# Shaping a nanobody against a glutaredoxin

The target is a glutaredoxin from Chloroflexota, possibly a single domain of the protein.

Target sequence: MNARKQRIGAEEAWQMLSQAKEVYVVNGRKIQHWQPDETNKEAILAKAIGRSGNLRAPTIKIGDSYIVGFNEALYEEMM

Starting nanobody, numbered sequentially rather than by an antibody scheme: QVQLVESGGGLVQPGGSLRLSCAASRSLRGVAFVGWYRQAPGKERESVASHLIGVPPTYADSVKGRFTISRDNAKNTVYLQMNSLKPEDTAVYYCTTLNIAYREESWGQGTQVTVSS

In silico complex, binder last:
């Protein structure tokens, strides 16, 4: 799913992210990850939802995982 | 397109070990995410191990402490070291990668692992 094509609010974002086995959220140079469940929902959304109230872009799905806020420049710097 | 070929599967007794290899047809330098999945007969495919560059690897609870994902960029190969194998680990194992340039996942054809007395 490409969040850049559609604005996705917190409720819809959780419906997406909660179906995953792993959710990775990139914040600056830090990457956090969770196995989503009701106990970590607020922690995930606090990082995954931007100032606009929508799921941060880009959001990339791979297998059973989501990567939110992936920054290709950060990835290349780490290589 | 990157092509992925898994190998290293086979028949092994409970308690044994295997190392699976996933050979990529092109450089892994552009690959941010690598993963191993498995599918047993009659079951849905499940994640076994995942590694996003910059983050410690993640494992399914059923394999944690027994399996280790790694990669060797010089050999363009992803590995899954499987120790203390159990009959419940019997499945076809698939390698997957996410290429940054394409934002698309690639999957291999799978390699069979059978754990039986």
């Amino acid at each position: 799913m490409n969040a850049r094509k559609q604005r996705i609010g917190a409720e819809e974002a959780w419906q997406m992210l909660s179906q995953a086995k792993e959710v990775y959220v990139v914040n600056g140079r830090k990457i956090q990850h969770w196995q989503p469940d009701e106990t970590n929902k607020e922690a995930i959304l606090a990082k995954a939802i931007g100032r606009s109230g929508n799921l941060r872009a880009p959001t990339i799905k791979i297998g059973d995982s989501y990567i939110v806020g992936f920054n290709e420049a950060l990835y290349e710097e780490m290589m | 397109q990157v092509q992925l070929v898994e190998s290293g599967g086979g028949l092994v007794q409970p308690g044994g070990s295997l190392r699976l290899s996933c050979a990529a047809s092109r450089s892994l330098r552009g690959v941010a995410f690598v993963g191993w999945y498995r599918q047993a007969p009659g079951k849905e495919r499940e994640s076994v191990a995942s590694h996003l560059i910059g983050v410690p690897p993640t494992y399914a609870d059923s394999v944690k402490g027994r399996f280790t994902i790694s990669r060797d960029n010089a050999k363009n190969t992803v590995y899954l070291q499987m120790n203390s194998l159990k009959p419940e680990d019997t499945a076809v194992y698939y390698c997957t990668t996410l290429n940054i340039a394409y934002r698309e996942e690639s999957w291999g054809q799978g390699t069979q692992v059978t754990v039986s007395s």

Every structure and every change in binding described here is a computed prediction, not an experimental observation.

## CDR2 and the neighbouring loops

What happens when the binder's CDR2 receives I53V, V55A and T58K together? The design is predicted to bind better, and all three replacements are carried forward. V53 still rests against target Y75 and M79, while A55 keeps target I31 but lets go of Y24 and H33. K58 retains the contact with target E22 and reaches H33, although binder V31 loses its backbone hydrogen bond to target Y75. A lysine beside an acidic residue is plausibly favorable, but the round cannot assign credit to any one replacement.

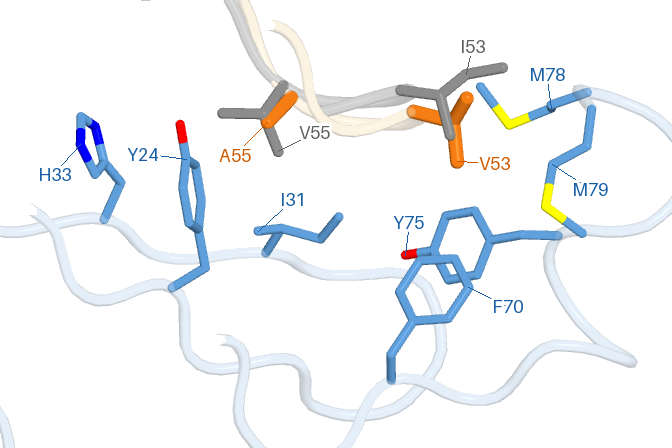
I53V and V55A near target Y24, I31, H33, Y75 and M79, with old side chains in gray, new ones in orange and target residues in blue. Each close-up shows one of several predicted models, with close polar atoms joined by dashes; the text counts only contacts that most of the models share.

How does R103P, in CDR3, compare with this best design so far? It comes out far behind in the prediction. The arginine lies against target I60, which proline only grazes, and the binder shifts on the target. Binder L52 loses target F70, V53 loses M79 and I100 loses I60, despite new contacts with target L74 and Y75. Proline restricts the backbone and lacks an amide hydrogen, so it may distort the loop.

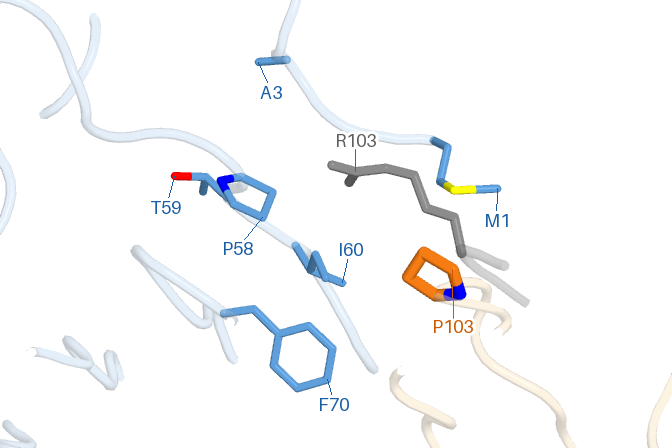
R103P beside target P58, T59, I60 and F70.

What about R103I, combined with A32L in CDR1 and L52S in CDR2? Predicted affinity decreases. The pose moves, and L32 meets target I31, I67 and M78, where alanine touched F70. Serine gives up the leucine's close fit against target Y24, I31, I67 and F70, and I103 only brushes target I60. Binder F33 also leaves target I62 and I67. Putting a small polar group in a hydrophobic site is a plausible cost, though the three effects cannot be separated.

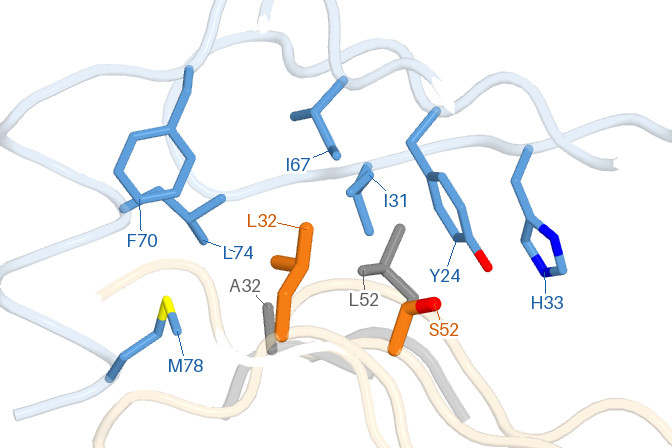
L52S and A32L near target Y24, I31, I67, F70 and M78, with the old binder laid onto the new pose.

## The patch around target I60, I62 and I67

Does it matter whether CDR1 keeps its aromatic ring, as tested by F33L? The variant is predicted to bind much worse. F33 sits against I62 and I67, both on target strands, whereas the leucine variant cannot be placed reliably, so its contacts are unknown. Leucine is also hydrophobic, which suggests that the size and flat shape of the ring matter.

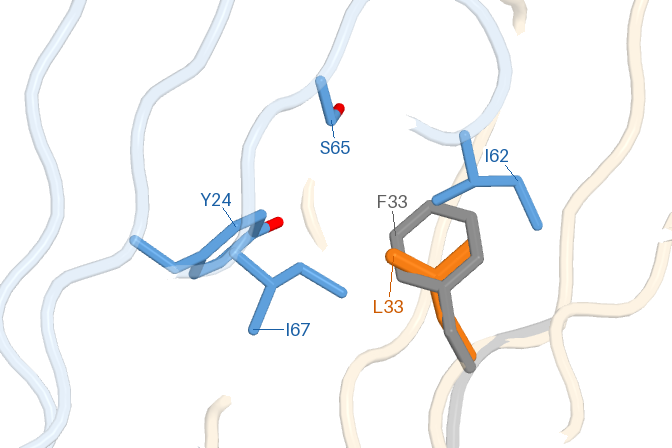
F33L near target Y24, I62, S65 and I67, with the variant laid onto the earlier design's pose.

What does the opposite exchange, L98F, do in CDR3? It is predicted to be strongly deleterious. Phenylalanine touches target I60 and I62 just as leucine does, but its neighbours change: binder F33 loses target I67, and binder I100 and R103 both lose I60, with I100 turning to Y75. The ring probably crowds a space that leucine already fills.

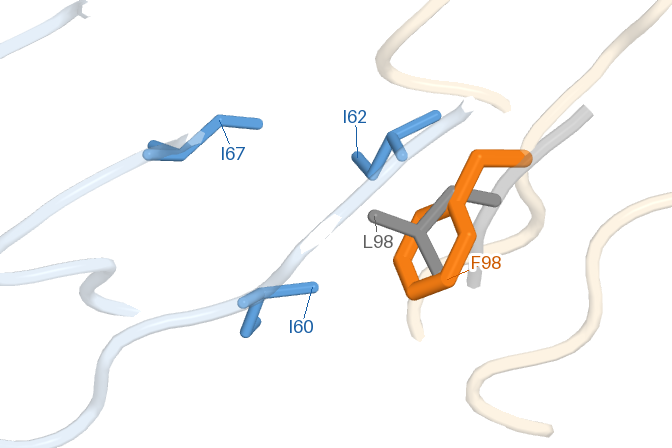
L98F against target I60, I62 and I67.

How does a ring fare two residues further along, with I100F? The replacement is predicted to be neutral, and isoleucine stays. Phenylalanine keeps the contacts with target I60 and F70 and adds I67 and E72. This site appears to have room for a larger hydrophobic group, but touching more of the target brings no clear predicted gain.

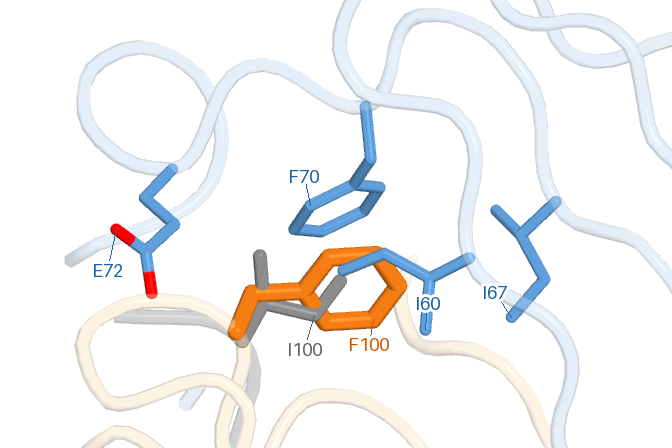
I100F among target I60, I67, F70 and E72.

## Along CDR1 and CDR2

What follows from giving CDR2 a long side chain with G54M? Predicted affinity decreases sharply. G54 lies at the fringe of target I31, Y75 and M78, and with methionine there is no dependable model of the complex. There may be too little room, or the loop may need a backbone shape that glycine adopts most easily.

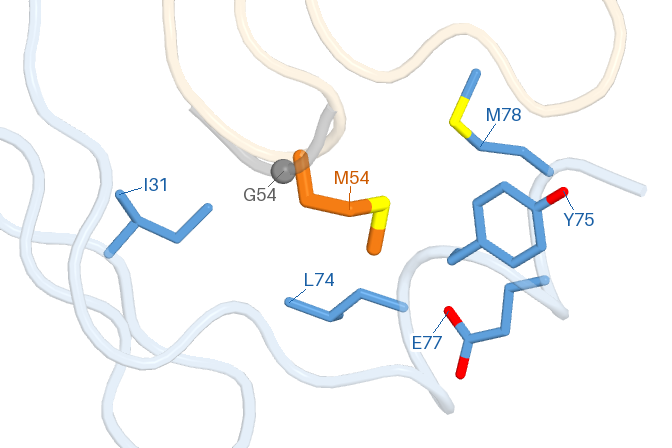
G54M near target I31, L74, Y75, E77 and M78.

And what if a CDR1 glycine becomes acidic, through G30E? The design falls far behind in the prediction. G30 only skims target E72 and M79. E30 forms a backbone hydrogen bond to target Y75, while binder R103 loses target I60. That bond needs no glutamate side chain, and the likely costs are lost glycine flexibility or a negative charge near target E72.

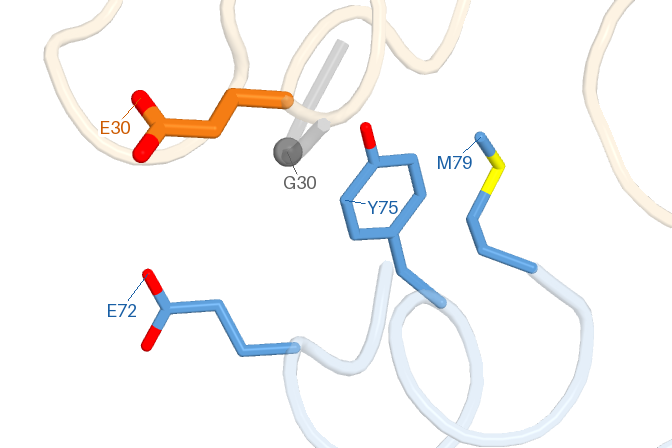
G30E beside target E72, Y75 and M79.

How does the binder respond to L52F in CDR2? It is predicted to bind far worse. L52 nestles among target Y24, I31, I67 and F70, and the phenylalanine variant has no trustworthy placement. A pocket bounded by so many side chains may not accept a rigid ring. Together with the earlier serine variant, this hints that the site needs a hydrophobic group of about leucine's size.

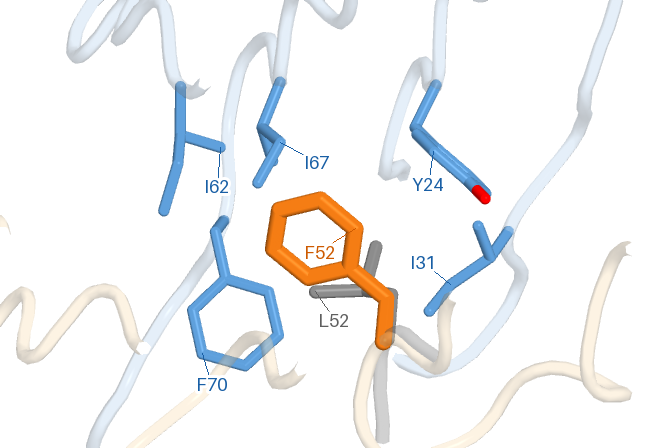
L52F among target Y24, I31, I62, I67 and F70, with the variant laid onto the earlier design's pose.

What is the effect of P57K, also in CDR2? Predicted affinity increases, and this becomes the best design so far. Neither proline nor lysine touches the target consistently. Elsewhere, binder I100 gains target I67 and binder K58 loses target H33. These contacts do not explain the result, although a freer loop or an added positive charge might contribute.

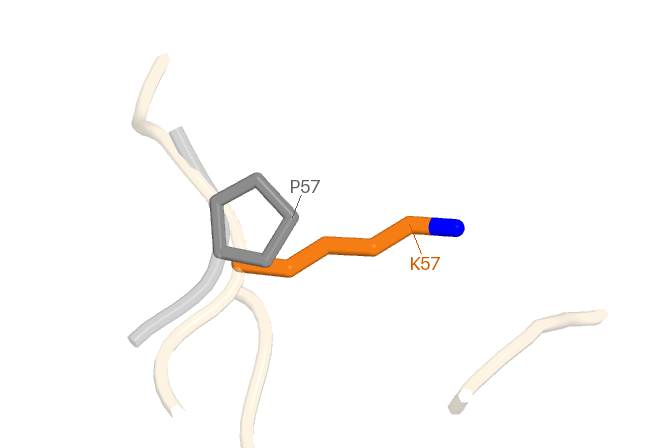
P57K, with no target residue close enough to be drawn.

## CDR3 and its surroundings

With K57 in place, what does T97M do at the base of CDR3? It is predicted to be deleterious. Both threonine and methionine make only glancing contact with target I62. Binder A32, L52 and V53 gain target Y75, but L52 and V53 lose F70, and binder F33 loses I67. The effect seems indirect, perhaps because the longer side chain changes how the loops sit together.

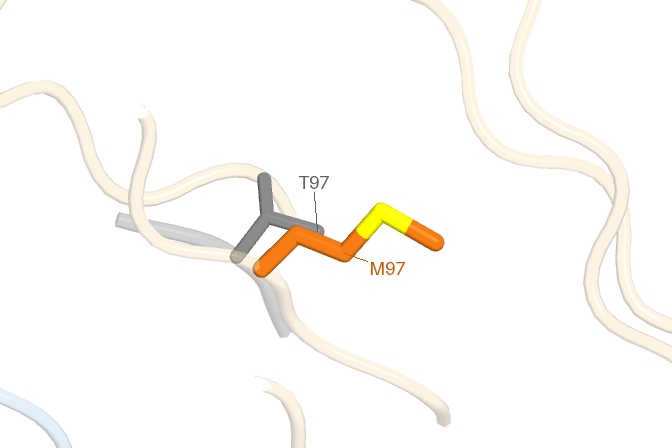
T97M, with no target residue near enough to appear.

Where does I100T leave the design? It comes out well behind in the prediction, a large setback. Isoleucine spans target I60, I67 and F70, while threonine keeps only F70 of these and picks up Y75. Binder F33 loses target I67, and binder L52 and V53 lose F70. Since phenylalanine is tolerated here, the site probably needs a sizeable nonpolar side chain, and threonine is too small or too polar.

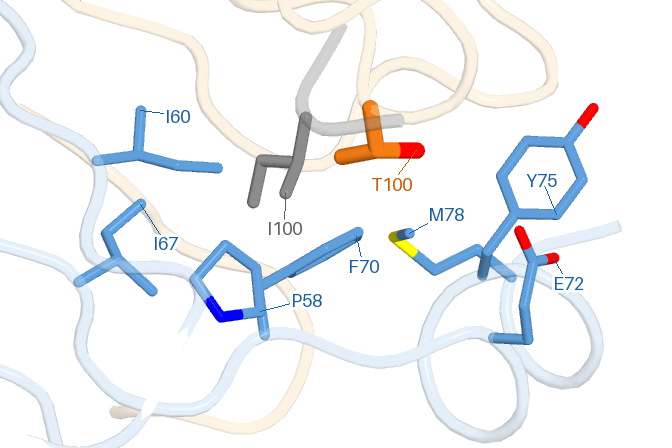
I100T near target I60, I67, F70 and Y75.

What results from G30A in CDR1 together with A55H and K58G in CDR2? The variant is predicted to bind much worse. A30 remains marginal to the interface, and H55 adds target H33 to alanine's contacts with Y24 and I31. Glycine removes the salt bridge that K58 makes with target E22 in the best design so far. That loss is an obvious suspect, but the round also removes G30, whose earlier replacement fared badly, so the cause stays open.

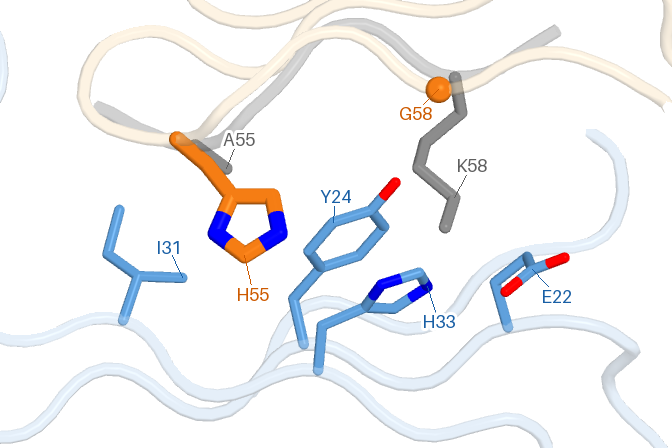
A55H and K58G beside target E22, Y24, I31 and H33.

How does E105M, late in CDR3, change matters? Predicted affinity decreases steeply. E105 leans on target I62, so a hydrophobic replacement might look suitable, yet the methionine variant yields no convincing arrangement with the target. The known contact does not account for this. The glutamate's charge may help to orient the binder or support the loop.

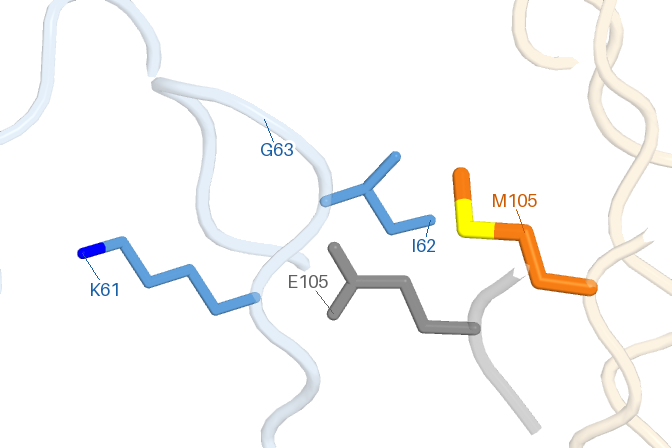
E105M next to target K61, I62 and G63.

## Around the CDR2 turn and across to CDR3

What does a single methyl group do at binder position 54, with G54A? It is predicted to be strongly deleterious. Glycine is loosely next to target I31, Y75 and M78, and alanine just as loosely next to I31, L74 and E77. Binder N73, in the framework, loses its hydrogen bond to the backbone of target M79. As both alanine and methionine fare badly, the turn probably depends on glycine's backbone freedom or its lack of a side chain.

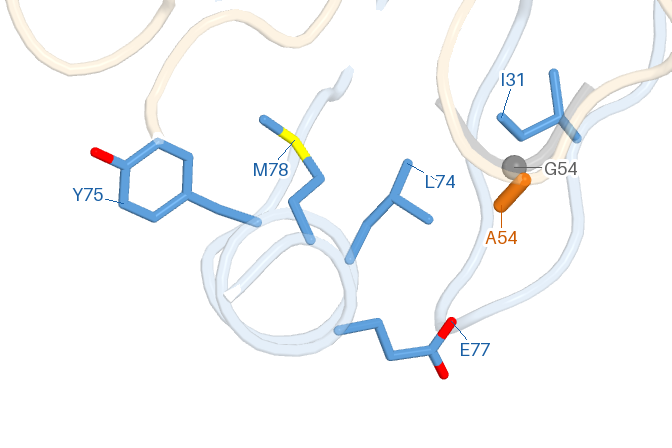
G54A near target I31, L74, Y75, E77 and M78.

How does S50R, at the start of CDR2, compare? Predicted affinity is essentially unchanged, and serine is retained. S50 hardly reaches target Y24, whereas arginine forms a salt bridge with target E22. Binder S47 gains a hydrogen bond to target D64, but binder Y37 loses its bond to that residue's backbone. The changes may cancel, and with binder K58 already paired to E22, another positive partner may add little.

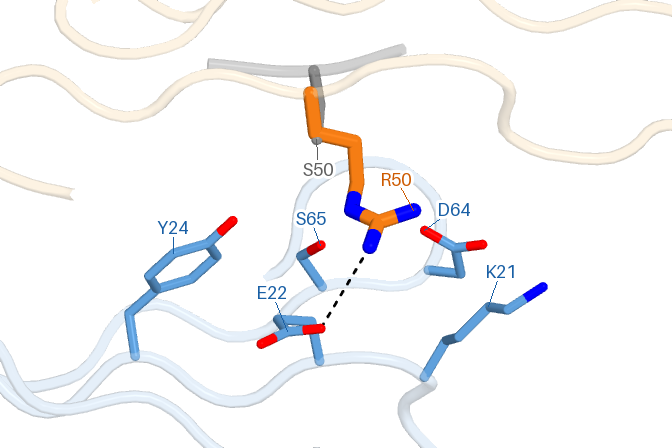
S50R near target K21, E22, Y24, D64 and S65.

What happens when A32K in CDR1 accompanies T96S and L98F in CDR3? The design is predicted to bind far worse. K32 meets target E72 and M79 in place of alanine's F70, S96 loses a faint contact with target I62, and F98 still touches I60 and I62. Binder F33 loses target I67, L52 loses F70, and Y37 loses its hydrogen bond to the D64 backbone. L98F alone brings a large predicted loss on an earlier design, so it could explain this one without the other two.

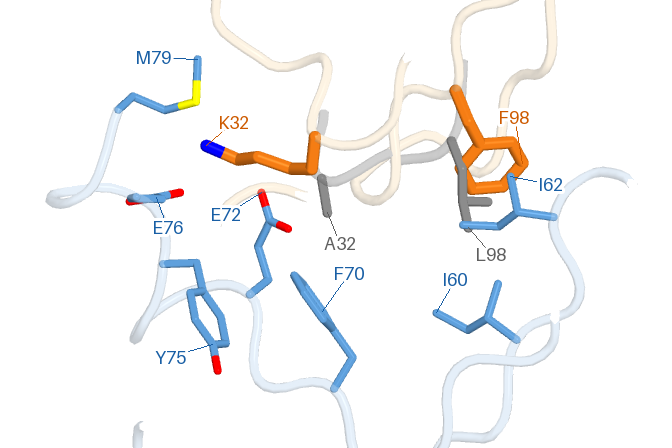
A32K and L98F near target I60, I62, F70, E72 and M79.

What does R103I do on its own? It comes out ahead in the prediction and is kept. Like arginine, isoleucine rests against target I60. Binder G30 gains a backbone hydrogen bond to target Y75, P56 gains H33 and I100 gains N71. Meanwhile, binder F33 loses target I67, V53 loses F70 and N73 loses its bond to M79. An uncharged, branched side chain plausibly suits I60 without proline's backbone constraint. The earlier setback with R103I therefore probably arises from A32L or L52S, although that design also lacks K57.

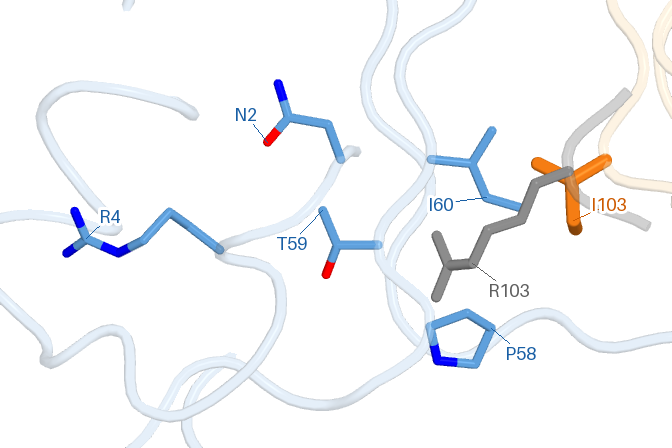
R103I beside target N2, R4, P58, T59 and I60.

## What this target asks of a binder

The best design overall carries I53V, V55A, P57K, T58K and R103I. It is predicted to bind much better than the starting nanobody, with a confidently modelled interface.

Its sequence: QVQLVESGGGLVQPGGSLRLSCAASRSLRGVAFVGWYRQAPGKERESVASHLVGAPKKYADSVKGRFTISRDNAKNTVYLQMNSLKPEDTAVYYCTTLNIAYIEESWGQGTQVTVSS

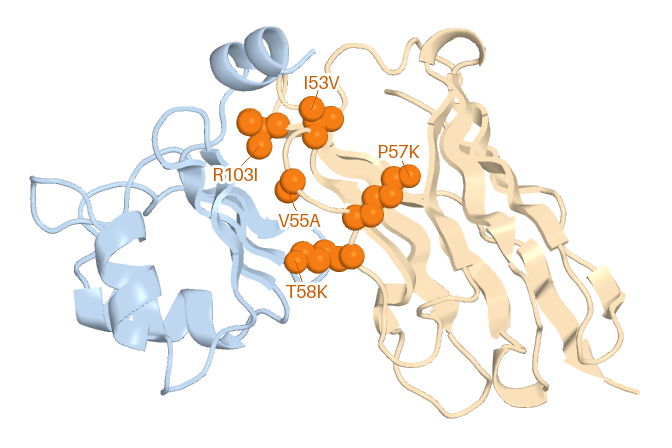
The whole final complex, with the target in pale blue, the binder in pale orange and side chains that differ from the start as orange spheres.

The predictions favor a closely fitted hydrophobic centre. On the target's strands, binder F33 and L98 cover I62, and L98 and I103 cover I60. Position 33 prefers its ring, 98 prefers leucine to a ring, and 103 prefers isoleucine to arginine or proline. Binder L52 fills the space among target Y24, I31, I67 and F70. Position 100, facing target F70 and Y75, needs nonpolar bulk, and either isoleucine or phenylalanine serves.

Around this centre, the favored design has modest side chains: A32 against target F70 and Y75, V53 against M78 and M79, and A55 against Y24. None of these is tested alone. Polar contacts line the rim, where binder K58 pairs with target E22 and hydrogen-bonds to H33, framework Y37 bonds to D64, and the G30 backbone bonds to Y75. The predictions also favor K57, T97 and E105 in the binder, for reasons their contacts leave unclear.

The replacements to avoid, according to the predictions, are side chains in place of G30 or G54, phenylalanine at 52 or 98, a small polar residue at 100 and proline at 103. An added contact or salt bridge does not guarantee a predicted gain, and the favored design keeps its loop glycines while matching each hydrophobic side chain to the space available.